# Side-chain changes in a minibinder against a GatB/YqeY domain protein

The target was a GatB/YqeY domain-containing protein from a Chloroflexota bacterium.

Target sequence: MSLRDRLKDDVATAMRSGNNQQRDTIRMVLSSLALVEKELKRDANDDETLGVIVKAVKTRKESVDAYTAANRSDLAAAEEAEIAILSVYLPEQLSDADVDALVKEAIAATGAASAKEMGKVMGWLGPKTKGKVDGKVLSGKVTAALAALG

Starting binder: GVSPEEVIEKVLEELGKKDLNPGLRLLIFEDEDGTPYGVDVLIDDDEDNPTVYINSWVPGFSDEEHKEVLKEVVKYLKKYLPDYKYKVSYSQ

Computed backbone of the complex, before any changes:
Amino acid sequence: MSLRDRLKDDVATAMRSGNNQQRDTIRMVLSSLALVEKELKRDANDDETLGVIVKAVKTRKESVDAYTAANRSDLAAAEEAEIAILSVYLPEQLSDADVDALVKEAIAATGAASAKEMGKVMGWLGPKTKGKVDGKVLSGKVTAALAALG
Amino acid sequence: GVSPEEVIEKVLEELGKKDLNPGLRLLIFEDEDGTPYGVDVLIDDDEDNPTVYINSWVPGFSDEEHKEVLKEVVKYLKKYLPDYKYKVSYSQ
Repeated sequence: MSLRDRLKDDVATAMRSGNNQQRDTIRMVLSSLALVEKELKRDANDDETLGVIVKAVKTRKESVDAYTAANRSDLAAAEEAEIAILSVYLPEQLSDADVDALVKEAIAATGAASAKEMGKVMGWLGPKTKGKVDGKVLSGKVTAALAALG
Repeated sequence: GVSPEEVIEKVLEELGKKDLNPGLRLLIFEDEDGTPYGVDVLIDDDEDNPTVYINSWVPGFSDEEHKEVLKEVVKYLKKYLPDYKYKVSYSQ
């Protein structure tokens, strides 16, 4: 069963059970996916579908940060609930040790020697880390590792 | 009989709309930029409790606008599924 089909099945389940937050959260992903598929002129594969979900999670994490900074913990909690709904579709997450090892491997593989080469390191990591680690956490670890070289 | 898929196809034709996401029975509207929105229709033909679940998720609609679209969709669905229970909702 494709990730796309899981999303569709889960919207139907949410409609039957009256779980409105789950319904609306997944519907937003399916709407974004439909726009992607319109440009592709075909159904999205699992990698493309995962990309839509990762972006939806990222956007909500930014909203959590903004609401927290505005002292609106009620709104931040609602966004966190939506993140939890979407997180079930993400692959198994990398441990901190796994991420550290990949960052070390990426620096070695790209030959990066300074922060100026951040883009090379992040480009190498992208396919290997998609949906498996928070992008902000990953970029922070890469920044720290490159700073340690210089 | 008419299958759930055939009912959706007939209702879309009568409404002059497209289903941009086959398999979930979507009734889709597009804004000027091509962003899809619409009505989700789930026909559950359960033998003991046949039910149609309908949700309007059109962005920026007032409560009244959601209700008007839902009323229209229900009207067309009832032509084919008059004996089904209807559970109607909309997204804020």

All structures and binding outcomes here were computed predictions, and none was measured.

## Round 1: Gly34 to Leu

Binder Gly34, which grazed target Leu35 and Lys38, became leucine. The variant ranked about level with the start and was not kept. The binder shifted, and its Asn21 lost a hydrogen bond to target Lys8. Leucine found no lasting contact, so its added hydrophobic surface apparently went unused.

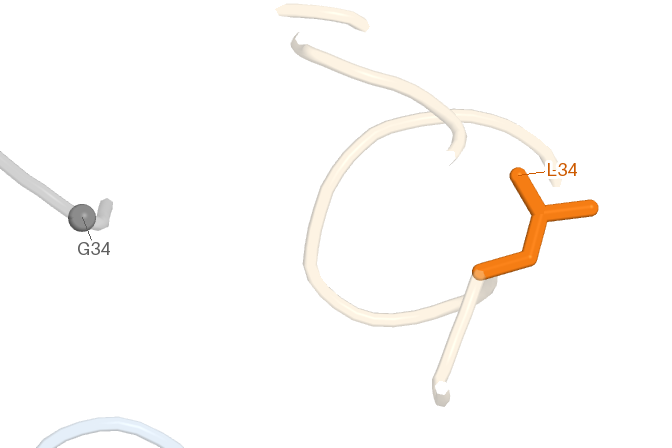
Gly34 to Leu, with the old binder overlaid on the new pose; old side chains are gray, new ones orange, and target residues, when near enough to appear, blue. The close-ups each come from a single predicted structure, whose polar contacts are dashed; the description keeps to bonds found in a majority of the models.

## Round 2: Asp40 to Glu and Asp44 to Asn

Two aspartates on the binder's second strand changed together. Asp40, replaced by glutamate, had rested against target Met15 and formed a salt bridge with target Arg27. Asp44, replaced by asparagine, had paired with target Arg16.

Computed binding went down sharply, and the binder could not be placed reliably. Lengthening one acid and neutralizing the other may have disrupted both arginine pairings, though the effects could not be separated.

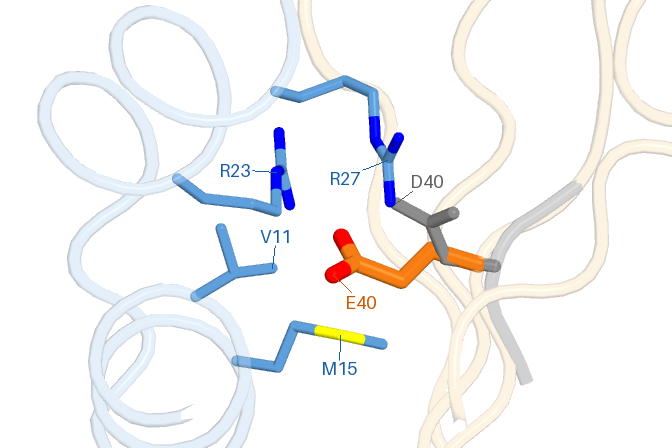
Asp40 to Glu, overlaid on the earlier pose, with target Val11, Met15, Arg23 and Arg27.

## Round 3: Leu26 to Lys and Leu42 to Ile

Binder Leu26, in slight contact with target Arg27, became lysine. Binder Leu42, nestled against target Ala12, Met15 and Arg16, became isoleucine.

The calculation strongly disfavored the pair and gave no trustworthy complex. Lysine may have been repelled by target Arg27, or isoleucine, which branches nearer the backbone, may have fitted poorly.

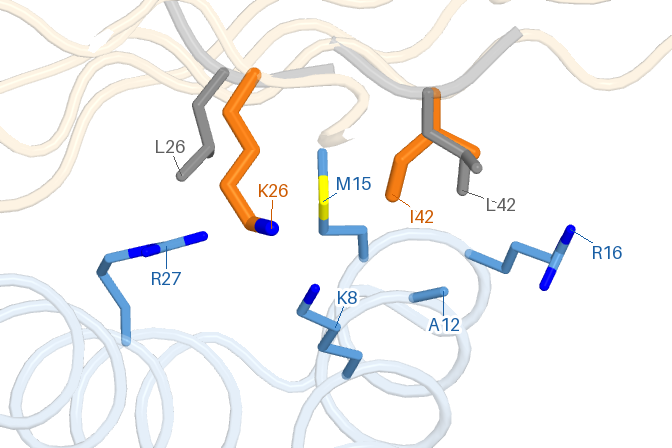
Leu42 to Ile and Leu26 to Lys on the earlier pose, with target Lys8, Ala12, Met15, Arg16 and Arg27.

## Round 4: Ser89 to Ala

Alanine replaced Ser89, on the binder's fourth strand, which had hydrogen-bonded to target Arg23. The variant scored below the working design, still the starting sequence. Alanine only brushed the arginine, suggesting that the serine hydroxyl mattered. The bond from binder Asn21 to target Lys8 also disappeared.

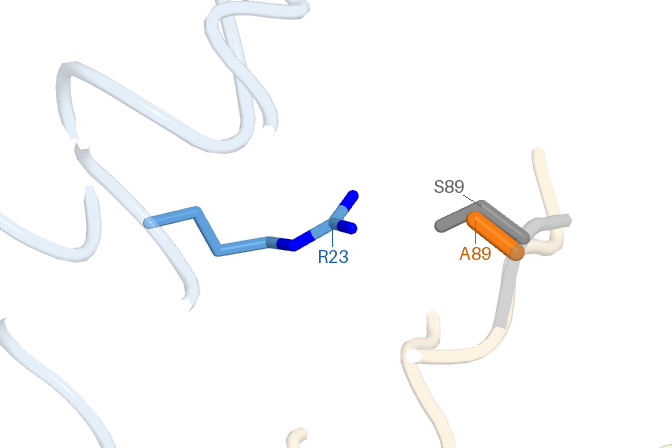
Ser89 to Ala beside target Arg23.

## Round 5: Glu30 to Asp

Glu30, on the binder's first strand and salt-bridged to target Lys38, was shortened to aspartate. Computed binding stayed about the same, and glutamate was retained. The shorter acid made no persistent contact, so this bridge probably contributed little.

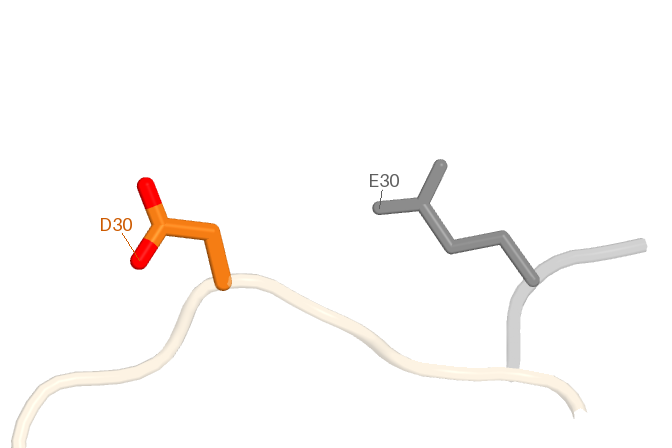
Glu30 to Asp, with the old binder overlaid on the new pose.

## Round 6: Pro22 to Trp

Binder Pro22, a loop residue lightly touching target Lys8, became tryptophan. This was a better predicted binder and became the working design.

Tryptophan itself held no stable contact. Elsewhere, binder Glu30 settled against target Leu35, and binder Asn21 lost its bond to target Lys8. The benefit may have been indirect, but the contacts did not clearly explain it.

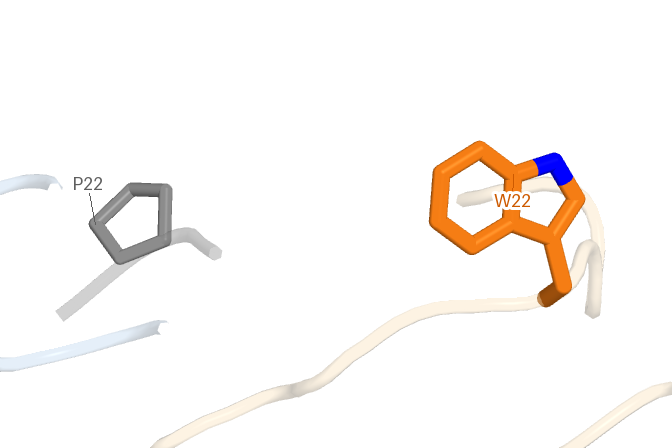
Pro22 to Trp, with the old binder overlaid on the new pose.

## Round 7: Phe61 to Leu

Leucine replaced binder Phe61, a loop residue with no sustained target contact. The variant ranked far worse, and its placement was uncertain. No interface contact accounted for this; perhaps the ring supported the binder's own fold.

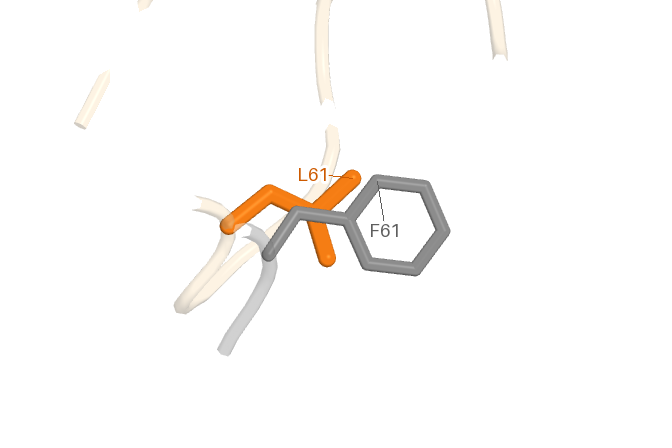
Phe61 to Leu in the binder.

## Round 8: Asn55 to Tyr

Asn55, on the binder's third strand, lay against target Arg23 and hydrogen-bonded to it. Changing it to tyrosine sent computed binding far down. No dependable complex emerged, plausibly because a bulky ring could not fit where the small amide had sat.

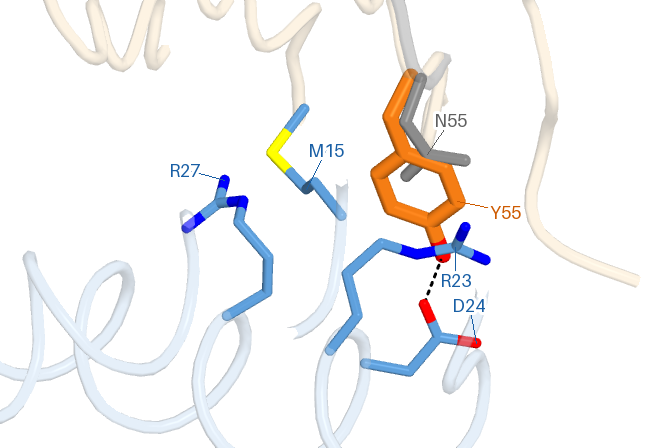
Asn55 to Tyr with target Met15, Arg23, Asp24 and Arg27.

## Round 9: Leu24 to Lys and Asp40 to Ser

Binder Leu24, which leaned on target Lys8 and Val11, became lysine. Binder Asp40, which touched target Met15 and was salt-bridged to target Arg27, became serine.

The pair scored far below the working design, leaving the binding arrangement unresolved. Both changes made the binder more positive opposite a basic surface, and either could have been responsible.

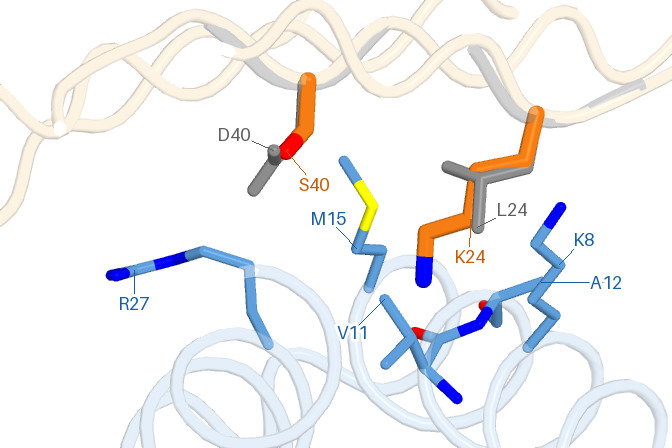
Leu24 to Lys and Asp40 to Ser on the earlier pose, with target Lys8, Val11, Ala12, Met15 and Arg27.

## Round 10: Lys18 to Ile

Binder Lys18, a loop residue without a regular target partner, became isoleucine. The ranking hardly moved, and the change was dropped. Isoleucine did not engage the target either, which probably explained the indifference.

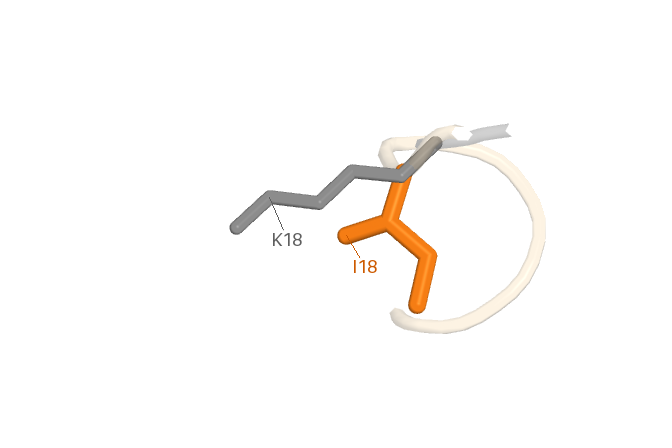
Lys18 to Ile in the binder.

## Round 11: Glu30 to Asn and Ser89 to Val

Asparagine replaced binder Glu30, which had contacted target Leu35 and paired with target Lys38. Valine replaced binder Ser89, the hydrogen-bond partner of target Arg23.

This was a much poorer predicted binder, with no convincing placement. Rounds 4 and 5 made the missing serine hydroxyl the likelier cause, although neither change was tested alone.

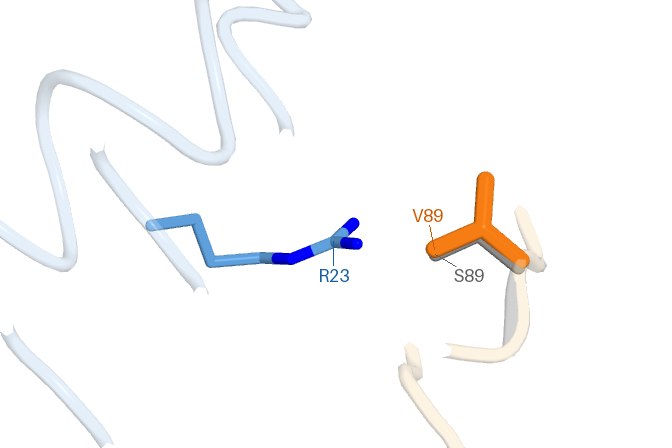
Ser89 to Val on the earlier pose, with target Arg23.

## Round 12: Asn55 to Asp

Binder Asn55, hydrogen-bonded to target Arg23, became aspartate. The variant scored about even with the working design and was not adopted.

Aspartate stayed against target Arg23 and formed salt bridges with it and target Arg27, but also sat near target Asp24. Repulsion between the acids may have cancelled the new attraction.

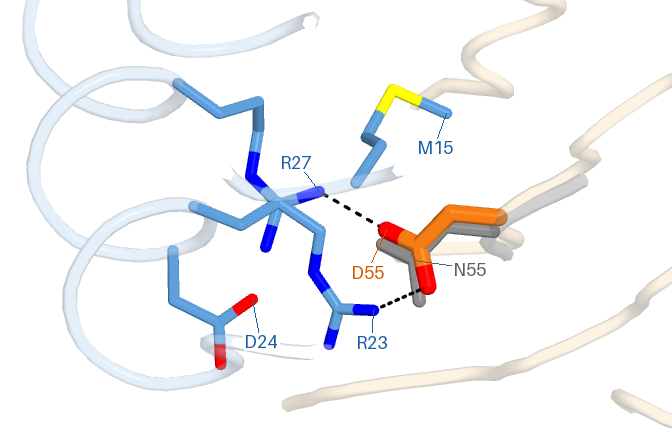
Asn55 to Asp with target Met15, Arg23, Asp24 and Arg27.

## Round 13: Arg25 to Tyr and Tyr90 to His

Binder Arg25, on the first strand with no lasting target contact, became tyrosine. Binder Tyr90, on the fourth strand and just grazing target Arg23, became histidine.

The calculation favored the pair, and both entered the working design. The new residues touched the target no more than the old ones had, leaving the gain unexplained by contacts. Removing a positive charge may have suited the basic site.

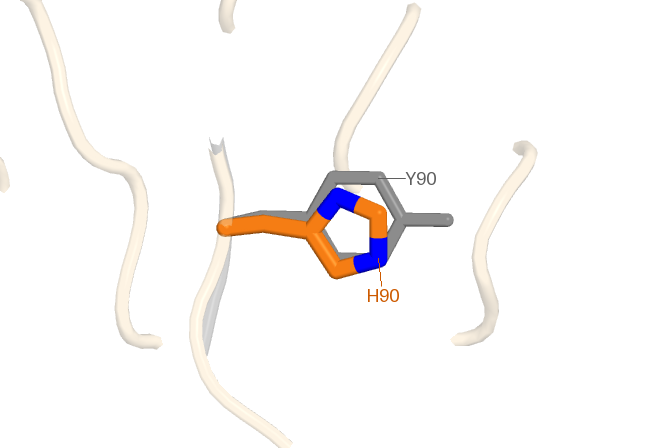
Tyr90 to His in the binder.

## Round 14: Glu14 to Ile and His90 to Tyr

Glu14, in the binder's first helix and lacking a consistent target partner, became isoleucine. Binder His90, skimming target Arg23, returned to tyrosine.

Computed binding was essentially unchanged, so the working design stood. In the binder, Ile14 remained unengaged, Tyr90 skimmed the same arginine, and Ser91 gained a hydrogen bond to it. This hinted that Tyr25 had mattered more in round 13, though the helix change clouded the comparison.

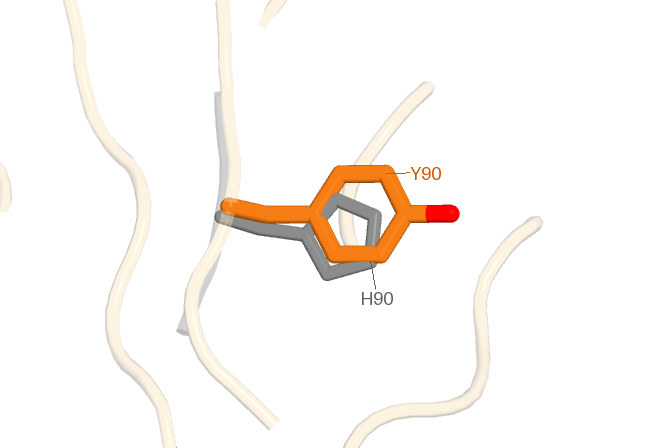
His90 to Tyr in the binder.

## Round 15: Trp22 to Pro and Ile28 to Thr

Binder Trp22, which had no stable target contact, reverted to proline. Ile28, on the binder's first strand against target Ser31, became threonine.

The variant ranked better, and both changes were carried forward. Thr28 hydrogen-bonded to target Arg27, and binder Leu26 now rested against that arginine too. Threonine kept isoleucine's branching while adding a hydroxyl, which plausibly suited this polar spot, but its effect was not isolated.

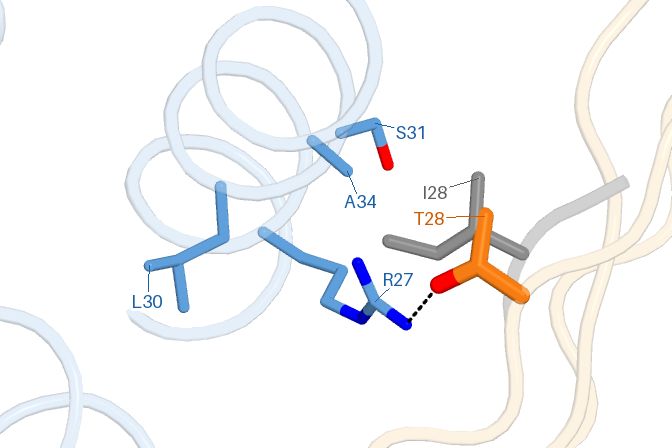
Ile28 to Thr with target Arg27, Leu30, Ser31 and Ala34.

## Round 16: Asp40 to Gln and Ser91 to Asp

Glutamine replaced binder Asp40, which lay against target Met15 and was salt-bridged to target Arg27. Aspartate replaced binder Ser91, a loop residue hydrogen-bonded to target Asp24. The combination was heavily disfavored by the calculation.

Gln40 touched the same residues without the salt bridge. Asp91 paired with target Arg23 and Arg27 but pressed against the like-charged Asp24. Binder Thr28 and Asn55 lost their hydrogen bonds to the arginines, and packing along the first strand rearranged. The new bridges apparently could not offset the repulsion and lost bonds.

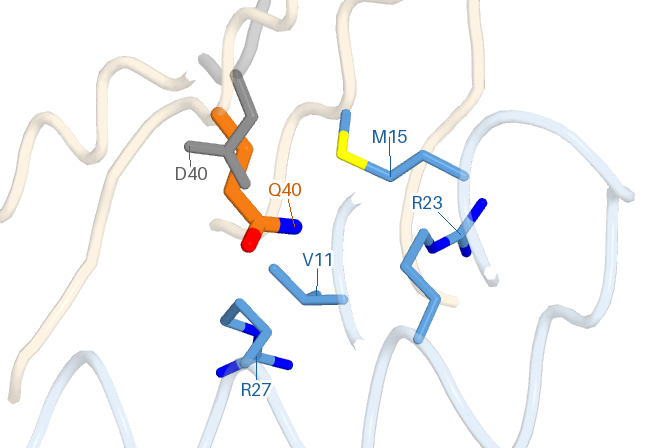
Asp40 to Gln with target Val11, Met15, Arg23 and Arg27.

## Round 17: Leu26 to Lys and Ser89 to Tyr

Binder Leu26, resting on target Lys8 and Arg27, became lysine, while binder Ser89, bonded to target Arg23, became tyrosine.

The variant scored far below the working design and could not be positioned with confidence. A positive charge between basic residues, an oversized replacement for serine, or both may have been responsible.

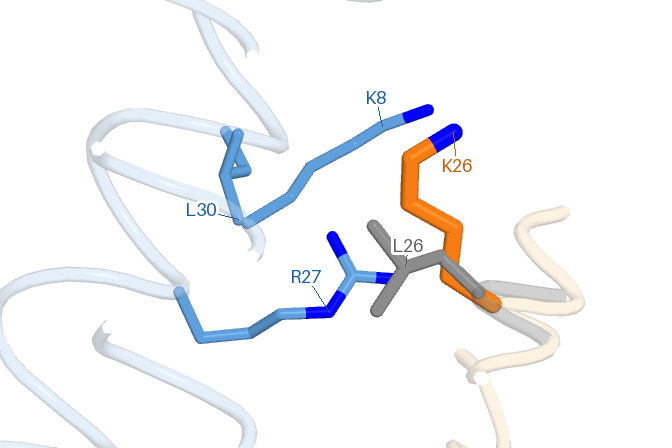
Leu26 to Lys on the earlier pose, with target Lys8, Arg27 and Leu30.

## The final design: Arg25 to Tyr, Ile28 to Thr and Tyr90 to His

The best design came from round 15. It ranked far better than the start, and its interface was predicted with confidence.

Final sequence: GVSPEEVIEKVLEELGKKDLNPGLYLLTFEDEDGTPYGVDVLIDDDEDNPTVYINSWVPGFSDEEHKEVLKEVVKYLKKYLPDYKYKVSHSQ

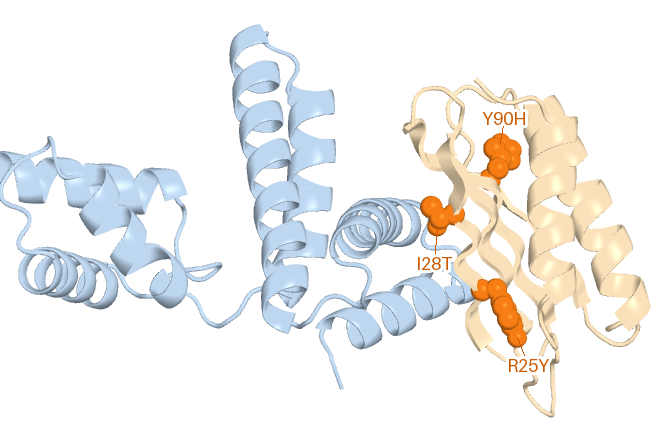
The final complex, with the target pale blue, the binder pale orange, and side chains differing from the start as orange spheres.

## What the target wants from a binder

The predictions favored a sheet that met the target's arginines with short acidic or polar side chains. Binder Asp40 paired with target Arg27, and binder Asp44 with target Arg16. Every variant replacing Asp40 ranked far worse, although each carried a second change. Near target Arg23, the calculation preferred serine at binder position 89 and accepted asparagine or aspartate at 55. Binder Thr28 and Ser91 added hydrogen bonds to target Arg27 and Asp24, respectively.

Nonpolar and aromatic residues completed the modelled interface. Binder Leu24 and Leu26 covered target Lys8, binder Leu42 and Tyr53 covered target Met15 and Arg16, and binder Trp57 lay against target Arg27. Those two aromatics were never varied. The bridge from binder Glu30 to target Lys38 appeared dispensable.

The predictions argued against bulk at binder position 55, loss of Ser89, and trimming Phe61 to leucine despite its lack of lasting target contact. On the weaker evidence of paired changes, they also disfavored lysine at binder positions 24 and 26, and an acid at 91 beside target Asp24.